# Editing an antibody Fv against ribosome-binding factor A

The target was ribosome-binding factor A, a bacterial protein that helps the small ribosomal subunit mature. Its site combined a helical face, neighbouring strands and arginine-bearing loops. All structures and binding effects described here were computed, not measured.

Target sequence: MRRVDEAVREVLGDAVAKDLKDPRVGFVTVTEVRTSPDLRHARVYISVFGTDQERADTLAGLSSAHGILQARVARELRLKRTPTLEFALDDTAQRAARLEALIEEVTEDGA

Starting design: VH: QVQLVQSGAEVKKPGASVKVSCKAFGYTFTYSMLHWVRQAPGQGLEWVGWIMPEYGVTNYAQKFQGRVTMTRDTSISTAYMELSRLRSDDTAVYYCARQLRDPYALDIWGQGTMVTVSS VL: DIQMTQSPSSVSASVGDRVTIACRASESILRLLNWYQQRPGKAPQLLIYAADDLHSGVPSRFSGSGSGTDFTLTINSLQPEDFATYYCQQDFSEDYTFGGGTKLEIK

Structure prediction before any mutation:
Amino acid sequence: MRRVDEAVREVLGDAVAKDLKDPRVGFVTVTEVRTSPDLRHARVYISVFGTDQERADTLAGLSSAHGILQARVARELRLKRTPTLEFALDDTAQRAARLEALIEEVTEDGA
Amino acid sequence: QVQLVQSGAEVKKPGASVKVSCKAFGYTFTYSMLHWVRQAPGQGLEWVGWIMPEYGVTNYAQKFQGRVTMTRDTSISTAYMELSRLRSDDTAVYYCARQLRDPYALDIWGQGTMVTVSS
Amino acid sequence: DIQMTQSPSSVSASVGDRVTIACRASESILRLLNWYQQRPGKAPQLLIYAADDLHSGVPSRFSGSGSGTDFTLTINSLQPEDFATYYCQQDFSEDYTFGGGTKLEIK
């Protein structure tokens, strides 16, 4: 994991735990951050404890607070350009199925 | 060719509901958020809400909470906006627009759907 | 809610002129500001995002600047196709507020 990704993850993990007052945001962990090399974009994976509705509400709340969270990252890390934040659910099974589908697309030409 | 194609104009009476559709072409529908923005005749742009097509997750402007519902059908790459309990001041052109992850701007807009609410 | 104030509400100018349009946010939005052009009878089109980044295909005579609360769109050497209404929009907070628009008319 690159140093920028881990630094952003730590800042966001703390900010989500302490700073957000949005009632839609449930019990959430920031599990992974993937920042583009030019620092313009970061995908933020989250794991949410609870029902499907609580996961949906948390995703909506975090996505709606992306400006506040980006400002926290800018303040803490003093990066040249602070990435915009895109939140996504950390669904390992869904991510694995998507990878398998992409592999199948590449390999079917061999038949 | 990336584009968003919306359903046709609607004329409604006060108290009714309207459902506008927005079909995506030329990109993977589930990879981008979709916004709805309206514009009353002679007026500026007003944000209504967004949907994340991948998850069906929505976020609505406060003034539309309780009256707007945004849905999608990923099998046909189509988003919907339903506005209920229509009033005459809901008369507007309703646009769907695509947001990319980077930037958070609205880069592709549908052609607009005129909704007229009159007695 | 973040209020976005555009000024002027309208401006008359001639082809070849330089025009500057201002947008002010009621609180800091960092650089999370977009500019759109809307020609009569058409959907809006993205011009500038992140305060100063030109969208693909936008002529270099358009430029954006600013951060925090004060932002500017500048059009150098106006062309006939530039006569339109221009909107700023913040994407910092969940209400995604637009400015009231600036109508650019031919003198």

Numbering runs sequentially along each chain. Binder residues are labelled heavy or light, and all others belong to the target. Each round edited the template, the best design so far.

## Round 1: light F92N

Light F92N replaced a CDR-L3 ring that rested against Gly67 and Ile68. The variant was a far poorer predicted binder. It could not be placed reliably on the target, suggesting that this helical patch needed nonpolar cover.

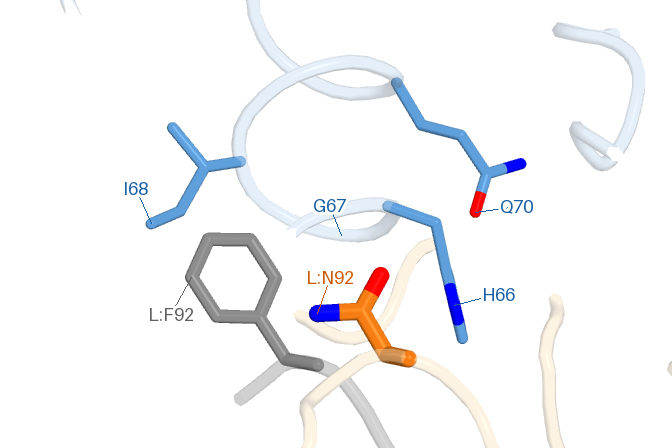
Light F92N, with the old side chain gray, the new one orange, and target His66, Gly67, Ile68 and Gln70 blue. Only one of the repeated predictions is pictured each time, with dashes for its possible hydrogen bonds; a bond that most other predictions lack is treated as absent in the text.

## Round 2: light D53Q

Light D53Q neutralized a CDR-L2 aspartate that formed salt bridges with Arg40 and Arg81. The ranking hardly moved, and the template stayed. Glutamine found no lasting contact, so the bridges probably offered little net benefit.

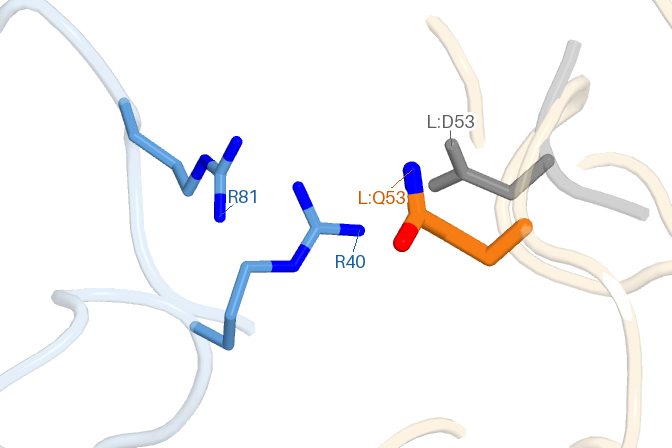
Light D53Q with target Arg40 and Arg81.

## Round 3: heavy R101K, light L30D

Heavy R101K changed a CDR-H3 arginine that touched His41, paired with Glu86 and lay near the like-charged Arg43. Light L30D replaced a CDR-L1 leucine lying against Gln70 and Ala71. The pair ranked far higher and became the template.

Lysine kept only the proximity to Arg43, while aspartate just grazed Ala71. These diminished contacts did not explain the gain, and neither edit could be credited alone.

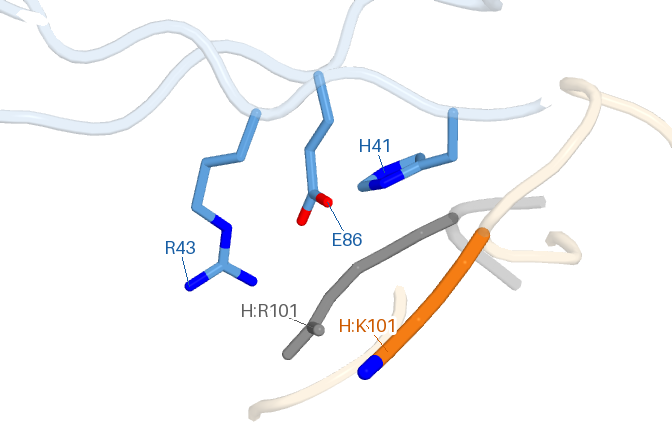
Heavy R101K with target His41, Arg43 and Glu86.

## Round 4: heavy S32H, heavy D102G, light D30Y

Heavy S32H altered a CDR-H1 serine without stable target contact, heavy D102G removed a CDR-H3 side chain touching Arg40 and His41, and light D30Y enlarged the residue grazing Ala71. The combination was predicted to be damaging and was dropped.

Histidine found no partner, glycine's backbone hydrogen-bonded to Glu86, and tyrosine covered Ala71 and Ala74. Losses elsewhere, including the backbone bond between light Phe92 and Gly67, may have outweighed these additions.

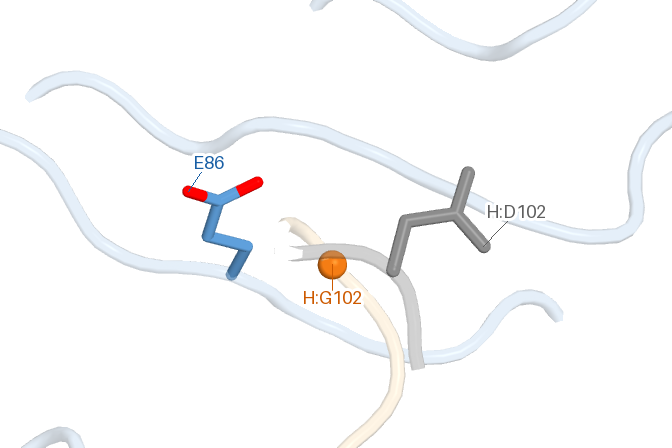
Heavy D102G near target Glu86, with the old binder superimposed on the new pose.

## Round 5: light D53G

Light D53G deleted the side chain bridging to Arg40 and Arg81. This gave a better predicted binder and a new template.

Glycine made no steady contact, but light Arg31 no longer sat near Arg81, heavy Glu54 paired with Arg43, and heavy Trp50 reached Ser64. Reduced repulsion alone seemed insufficient, since glutamine had relieved it too. Glycine may also have let the interface settle differently.

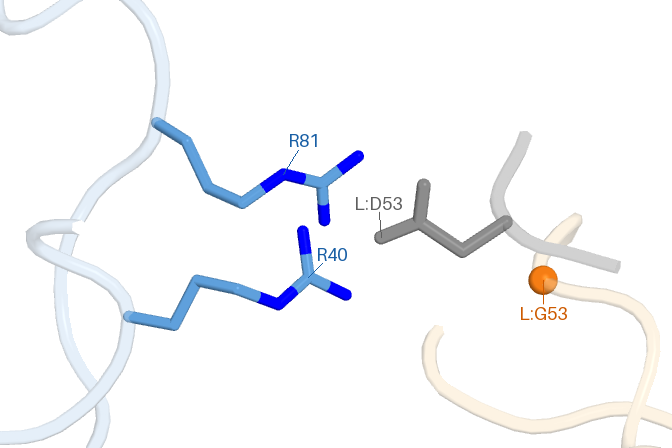
Light D53G with target Arg40 and Arg81.

## Round 6: light E94D

Light E94D shortened a CDR-L3 glutamate that paired with Arg24, lay near Asp22 and shared a backbone hydrogen bond with Ser64. The edit was predicted to be tolerated, without displacing the template. Aspartate retained only the Arg24 bridge, suggesting that either acid had adequate reach.

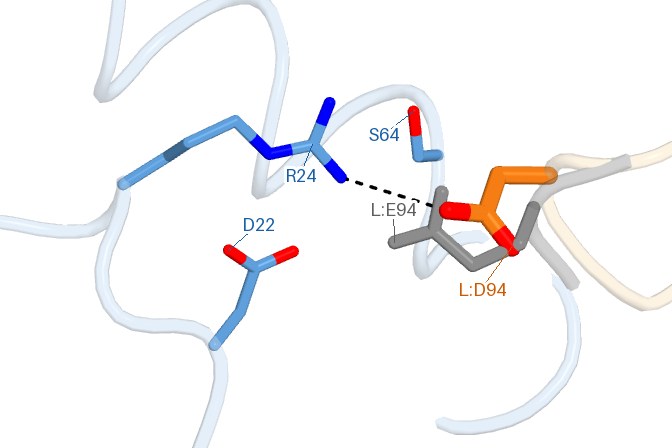
Light E94D with target Asp22, Arg24 and Ser64.

## Round 7: heavy D102G, light D91Y, light E94S

Heavy D102G removed a contact with Arg40, light D91Y changed a CDR-L3 residue whose backbone bonded to His66, and light E94S removed Arg24's acidic partner. The variant was inferior by the score and was set aside.

The pose shifted. Glycine only brushed the strands, tyrosine added packing against His66, and serine touched Ser64. Heavy Glu54 lost its bridge to Arg43 and heavy Tyr55 its bond to Leu89, which may have contributed to the decline.

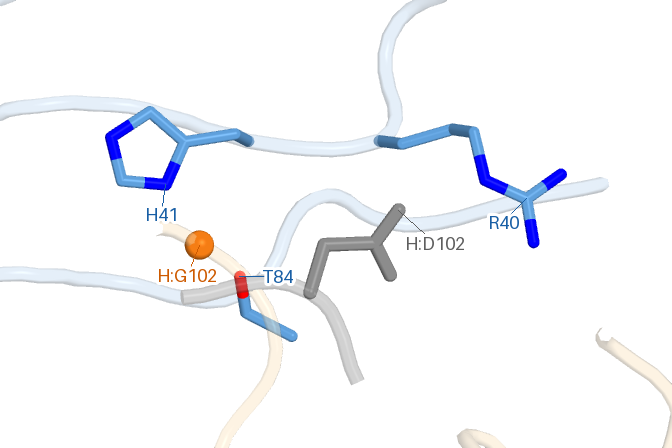
Heavy D102G with target Arg40, His41 and Thr84.

## Round 8: heavy G56Q, heavy N59D, light D91F

In CDR-H2, heavy G56Q changed a noncontacting glycine and heavy N59D an asparagine hydrogen-bonded to Arg24. Light D91F replaced the residue bonded through its backbone to His66. The variant ranked about level with the template, which was retained.

Glutamine stayed free, and phenylalanine kept the backbone bond while leaning on His66. Heavy Asp59 gained a salt bridge to Arg24 as light Glu94 lost its own, plausibly an even exchange.

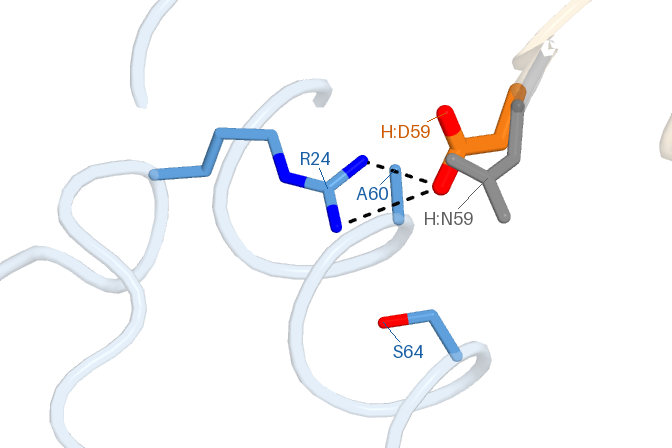
Heavy N59D with target Arg24, Ala60 and Ser64.

## Round 9: heavy E54R, heavy Y104R, light D91N

Heavy E54R reversed the CDR-H2 charge paired with Arg43. Heavy Y104R replaced a CDR-H3 tyrosine that touched His66 and Thr84 and bonded to the Leu85 backbone. Light D91N neutralized the residue backbone-bonded to His66. Together they were predicted to be severely damaging and were discarded.

No dependable pose emerged. Added positive charge facing an arginine-rich site was a likely cause, as was the missing ring.

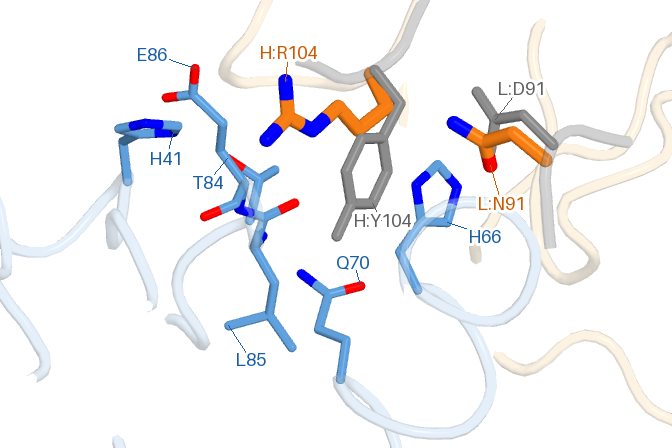
Heavy Y104R and light D91N, superimposed on the earlier pose, near target His66, Thr84 and Leu85.

## Round 10: light D30I

Light D30I put a branched hydrocarbon in place of the aspartate grazing Ala71. It ranked far lower and was not kept.

Isoleucine packed against Ala71, while heavy Trp50 lost Ser64 and heavy Tyr104 lost Thr84. Designs with leucine or tyrosine here had also trailed their aspartate counterparts, though alongside other edits. Small size or negative charge apparently mattered more than local packing.

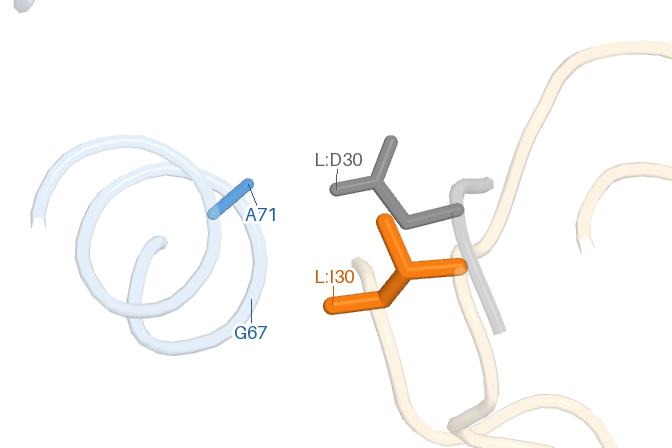
Light D30I with target Gly67 and Ala71.

## Round 11: heavy Y104L

Heavy Y104L exchanged the tyrosine spanning His66, Thr84 and the Leu85 backbone. A poorer predicted binder resulted, leaving the template unchanged. Leucine held only His66, probably because it lacked the ring's reach and a hydroxyl for hydrogen bonding.

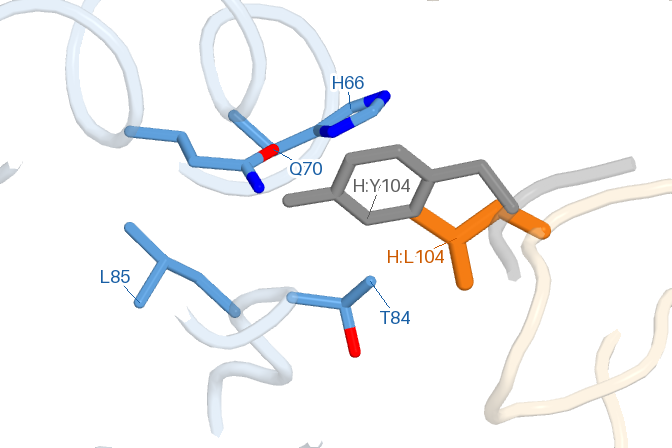
Heavy Y104L with target His66, Thr84 and Leu85.

## Round 12: heavy S32H, heavy P103G, light G53D

Heavy S32H and light G53D changed residues without steady contacts, while heavy P103G replaced a CDR-H3 proline that skimmed Thr84. Superior by the score, this variant became the template.

Histidine remained unengaged, and the restored aspartate paired with Arg81. The backbones of heavy Gly103 and heavy Asp102 now bonded to Thr84, while heavy Lys101 lost its backbone bonds to the target. Removing proline's constraint may have improved the loop's fit against the strand, but no edit was isolated.

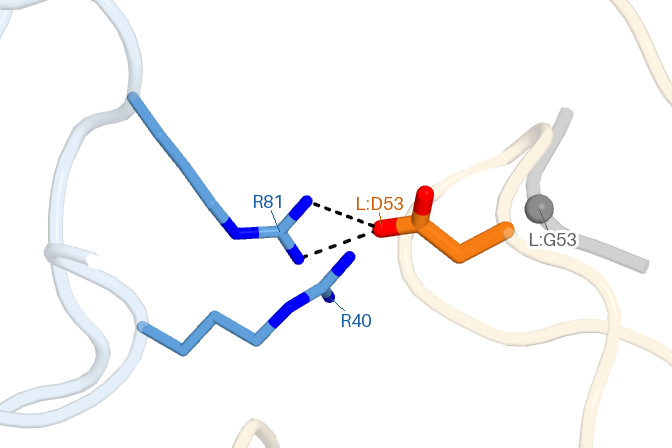
Light G53D with target Arg40 and Arg81.

## Round 13: heavy K101R, light E94S

Heavy K101R changed a lysine now paired with Glu86, and light E94S replaced the glutamate touching Arg24 and Ser64. Predicted binding was essentially unchanged, so the template stood.

Arginine kept the Glu86 bridge and added His41, while serine held Ser64. Losing the attraction to Arg24 may have been offset by escaping repulsion from Asp22.

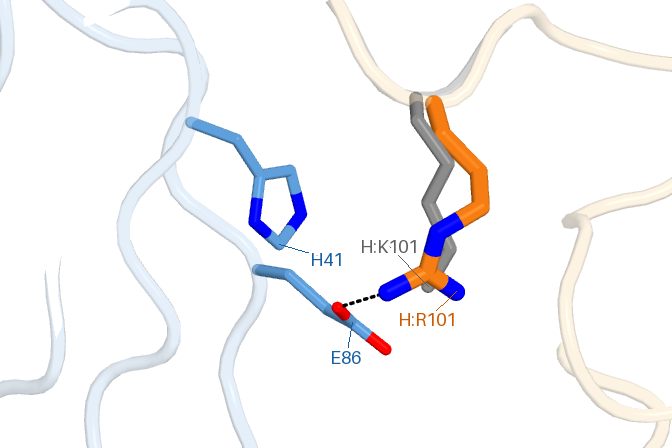
Heavy K101R with target His41 and Glu86.

## Round 14: heavy D102G

Heavy D102G, now alone, replaced the aspartate that lay against Arg40 and bonded through its backbone to Thr84. The variant ranked lower and was dropped.

The backbone bond survived, but the Arg40 contact vanished and heavy Tyr104 lost Thr84. Every variant with this glycine had ranked lower, perhaps because aspartate steadied the loop or suited its basic surroundings.

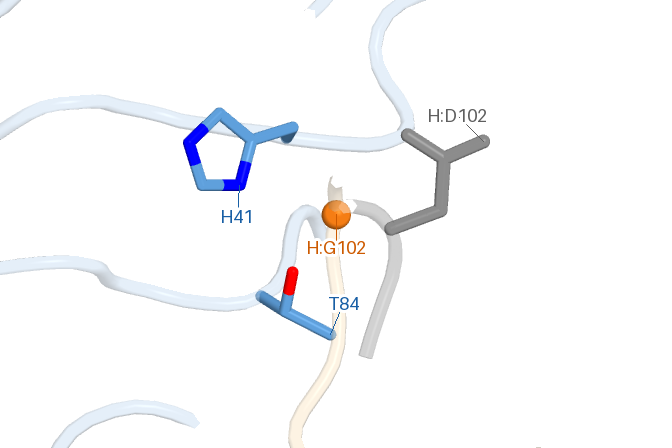
Heavy D102G near target His41 and Thr84, with the old binder superimposed on the new pose.

## Round 15: heavy G103N, light S93H

Heavy G103N changed the glycine bonded to Thr84, and light S93H enlarged a CDR-L3 serine that brushed Ser64. The pair was predicted to be tolerated but was not adopted.

Histidine reached Ala65 and Ile68, whereas asparagine lost the Thr84 bond. Gains on the helix may have balanced losses on the strand.

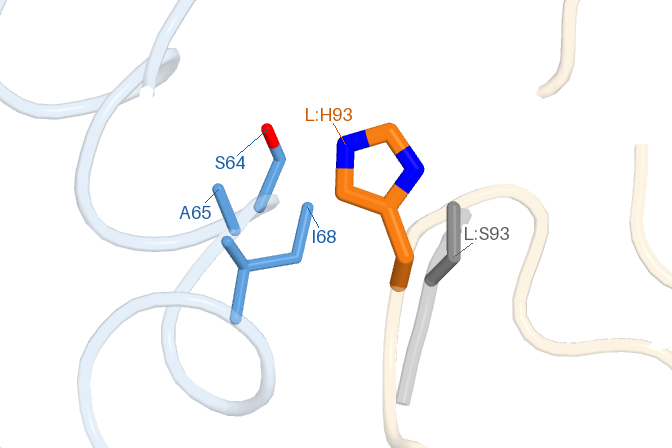
Light S93H with target Ser64, Ala65 and Ile68.

## Round 16: heavy M52F, heavy N59D

Heavy M52F replaced a CDR-H2 methionine resting on Leu59, and heavy N59D charged the residue hydrogen-bonded to Arg24. By the score, the result was inferior, and the template remained.

Phenylalanine still touched Leu59, and aspartate formed a salt bridge with Arg24, so the contacts left the decline unexplained. A rigid ring may have fitted less well, though it was never tested alone.

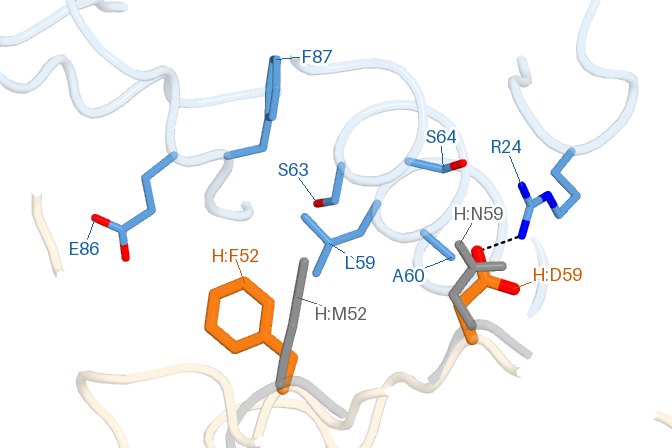
Heavy M52F and heavy N59D with target Arg24, Leu59 and their neighbours.

## The resulting design

The best design came from round 12 and was a far better predicted binder than the start, with a confidently modelled interface. It carried heavy S32H, heavy R101K, heavy P103G and light L30D. Light position 53 had returned to aspartate.

Final design: VH: QVQLVQSGAEVKKPGASVKVSCKAFGYTFTYHMLHWVRQAPGQGLEWVGWIMPEYGVTNYAQKFQGRVTMTRDTSISTAYMELSRLRSDDTAVYYCARQLKDGYALDIWGQGTMVTVSS VL: DIQMTQSPSSVSASVGDRVTIACRASESIDRLLNWYQQRPGKAPQLLIYAADDLHSGVPSRFSGSGSGTDFTLTINSLQPEDFATYYCQQDFSEDYTFGGGTKLEIK

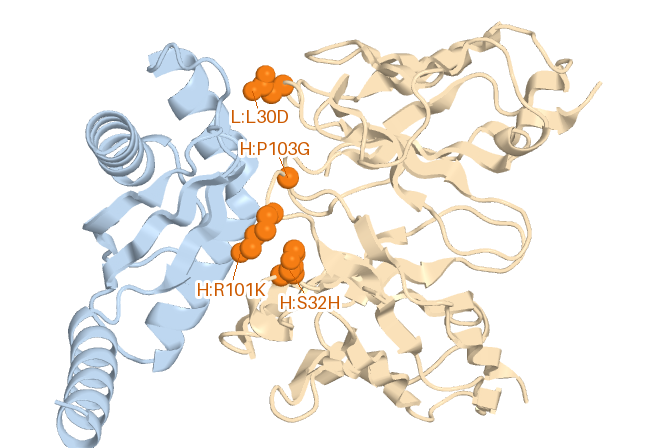
The final complex, with the target pale blue, the binder pale orange and side chains differing from the start as orange spheres.

## What the target wanted from a binder

The predictions favored aromatic anchors, with light Phe92 over Gly67 and Ile68 and heavy Tyr104 between His66 and the strand at Leu85. They preferred aspartate at light 30, despite its scant contact, and at heavy 102 beside Arg40. Glycine at heavy 103 accompanied backbone bonding to Thr84.

Heavy Trp50, Met52, Tyr55 and Val57 covered the nonpolar patch around target Leu59 and Ala60, and heavy Glu54 paired with Arg43, although none was edited alone. Either lysine or arginine appeared acceptable at heavy 101, and the salt bridges from light 53 and light 94 seemed dispensable.

The predictions argued against bulky hydrophobic residues at light 30, glycine at heavy 102, loss of either aromatic anchor and, less certainly, extra positive charge facing the target's arginines.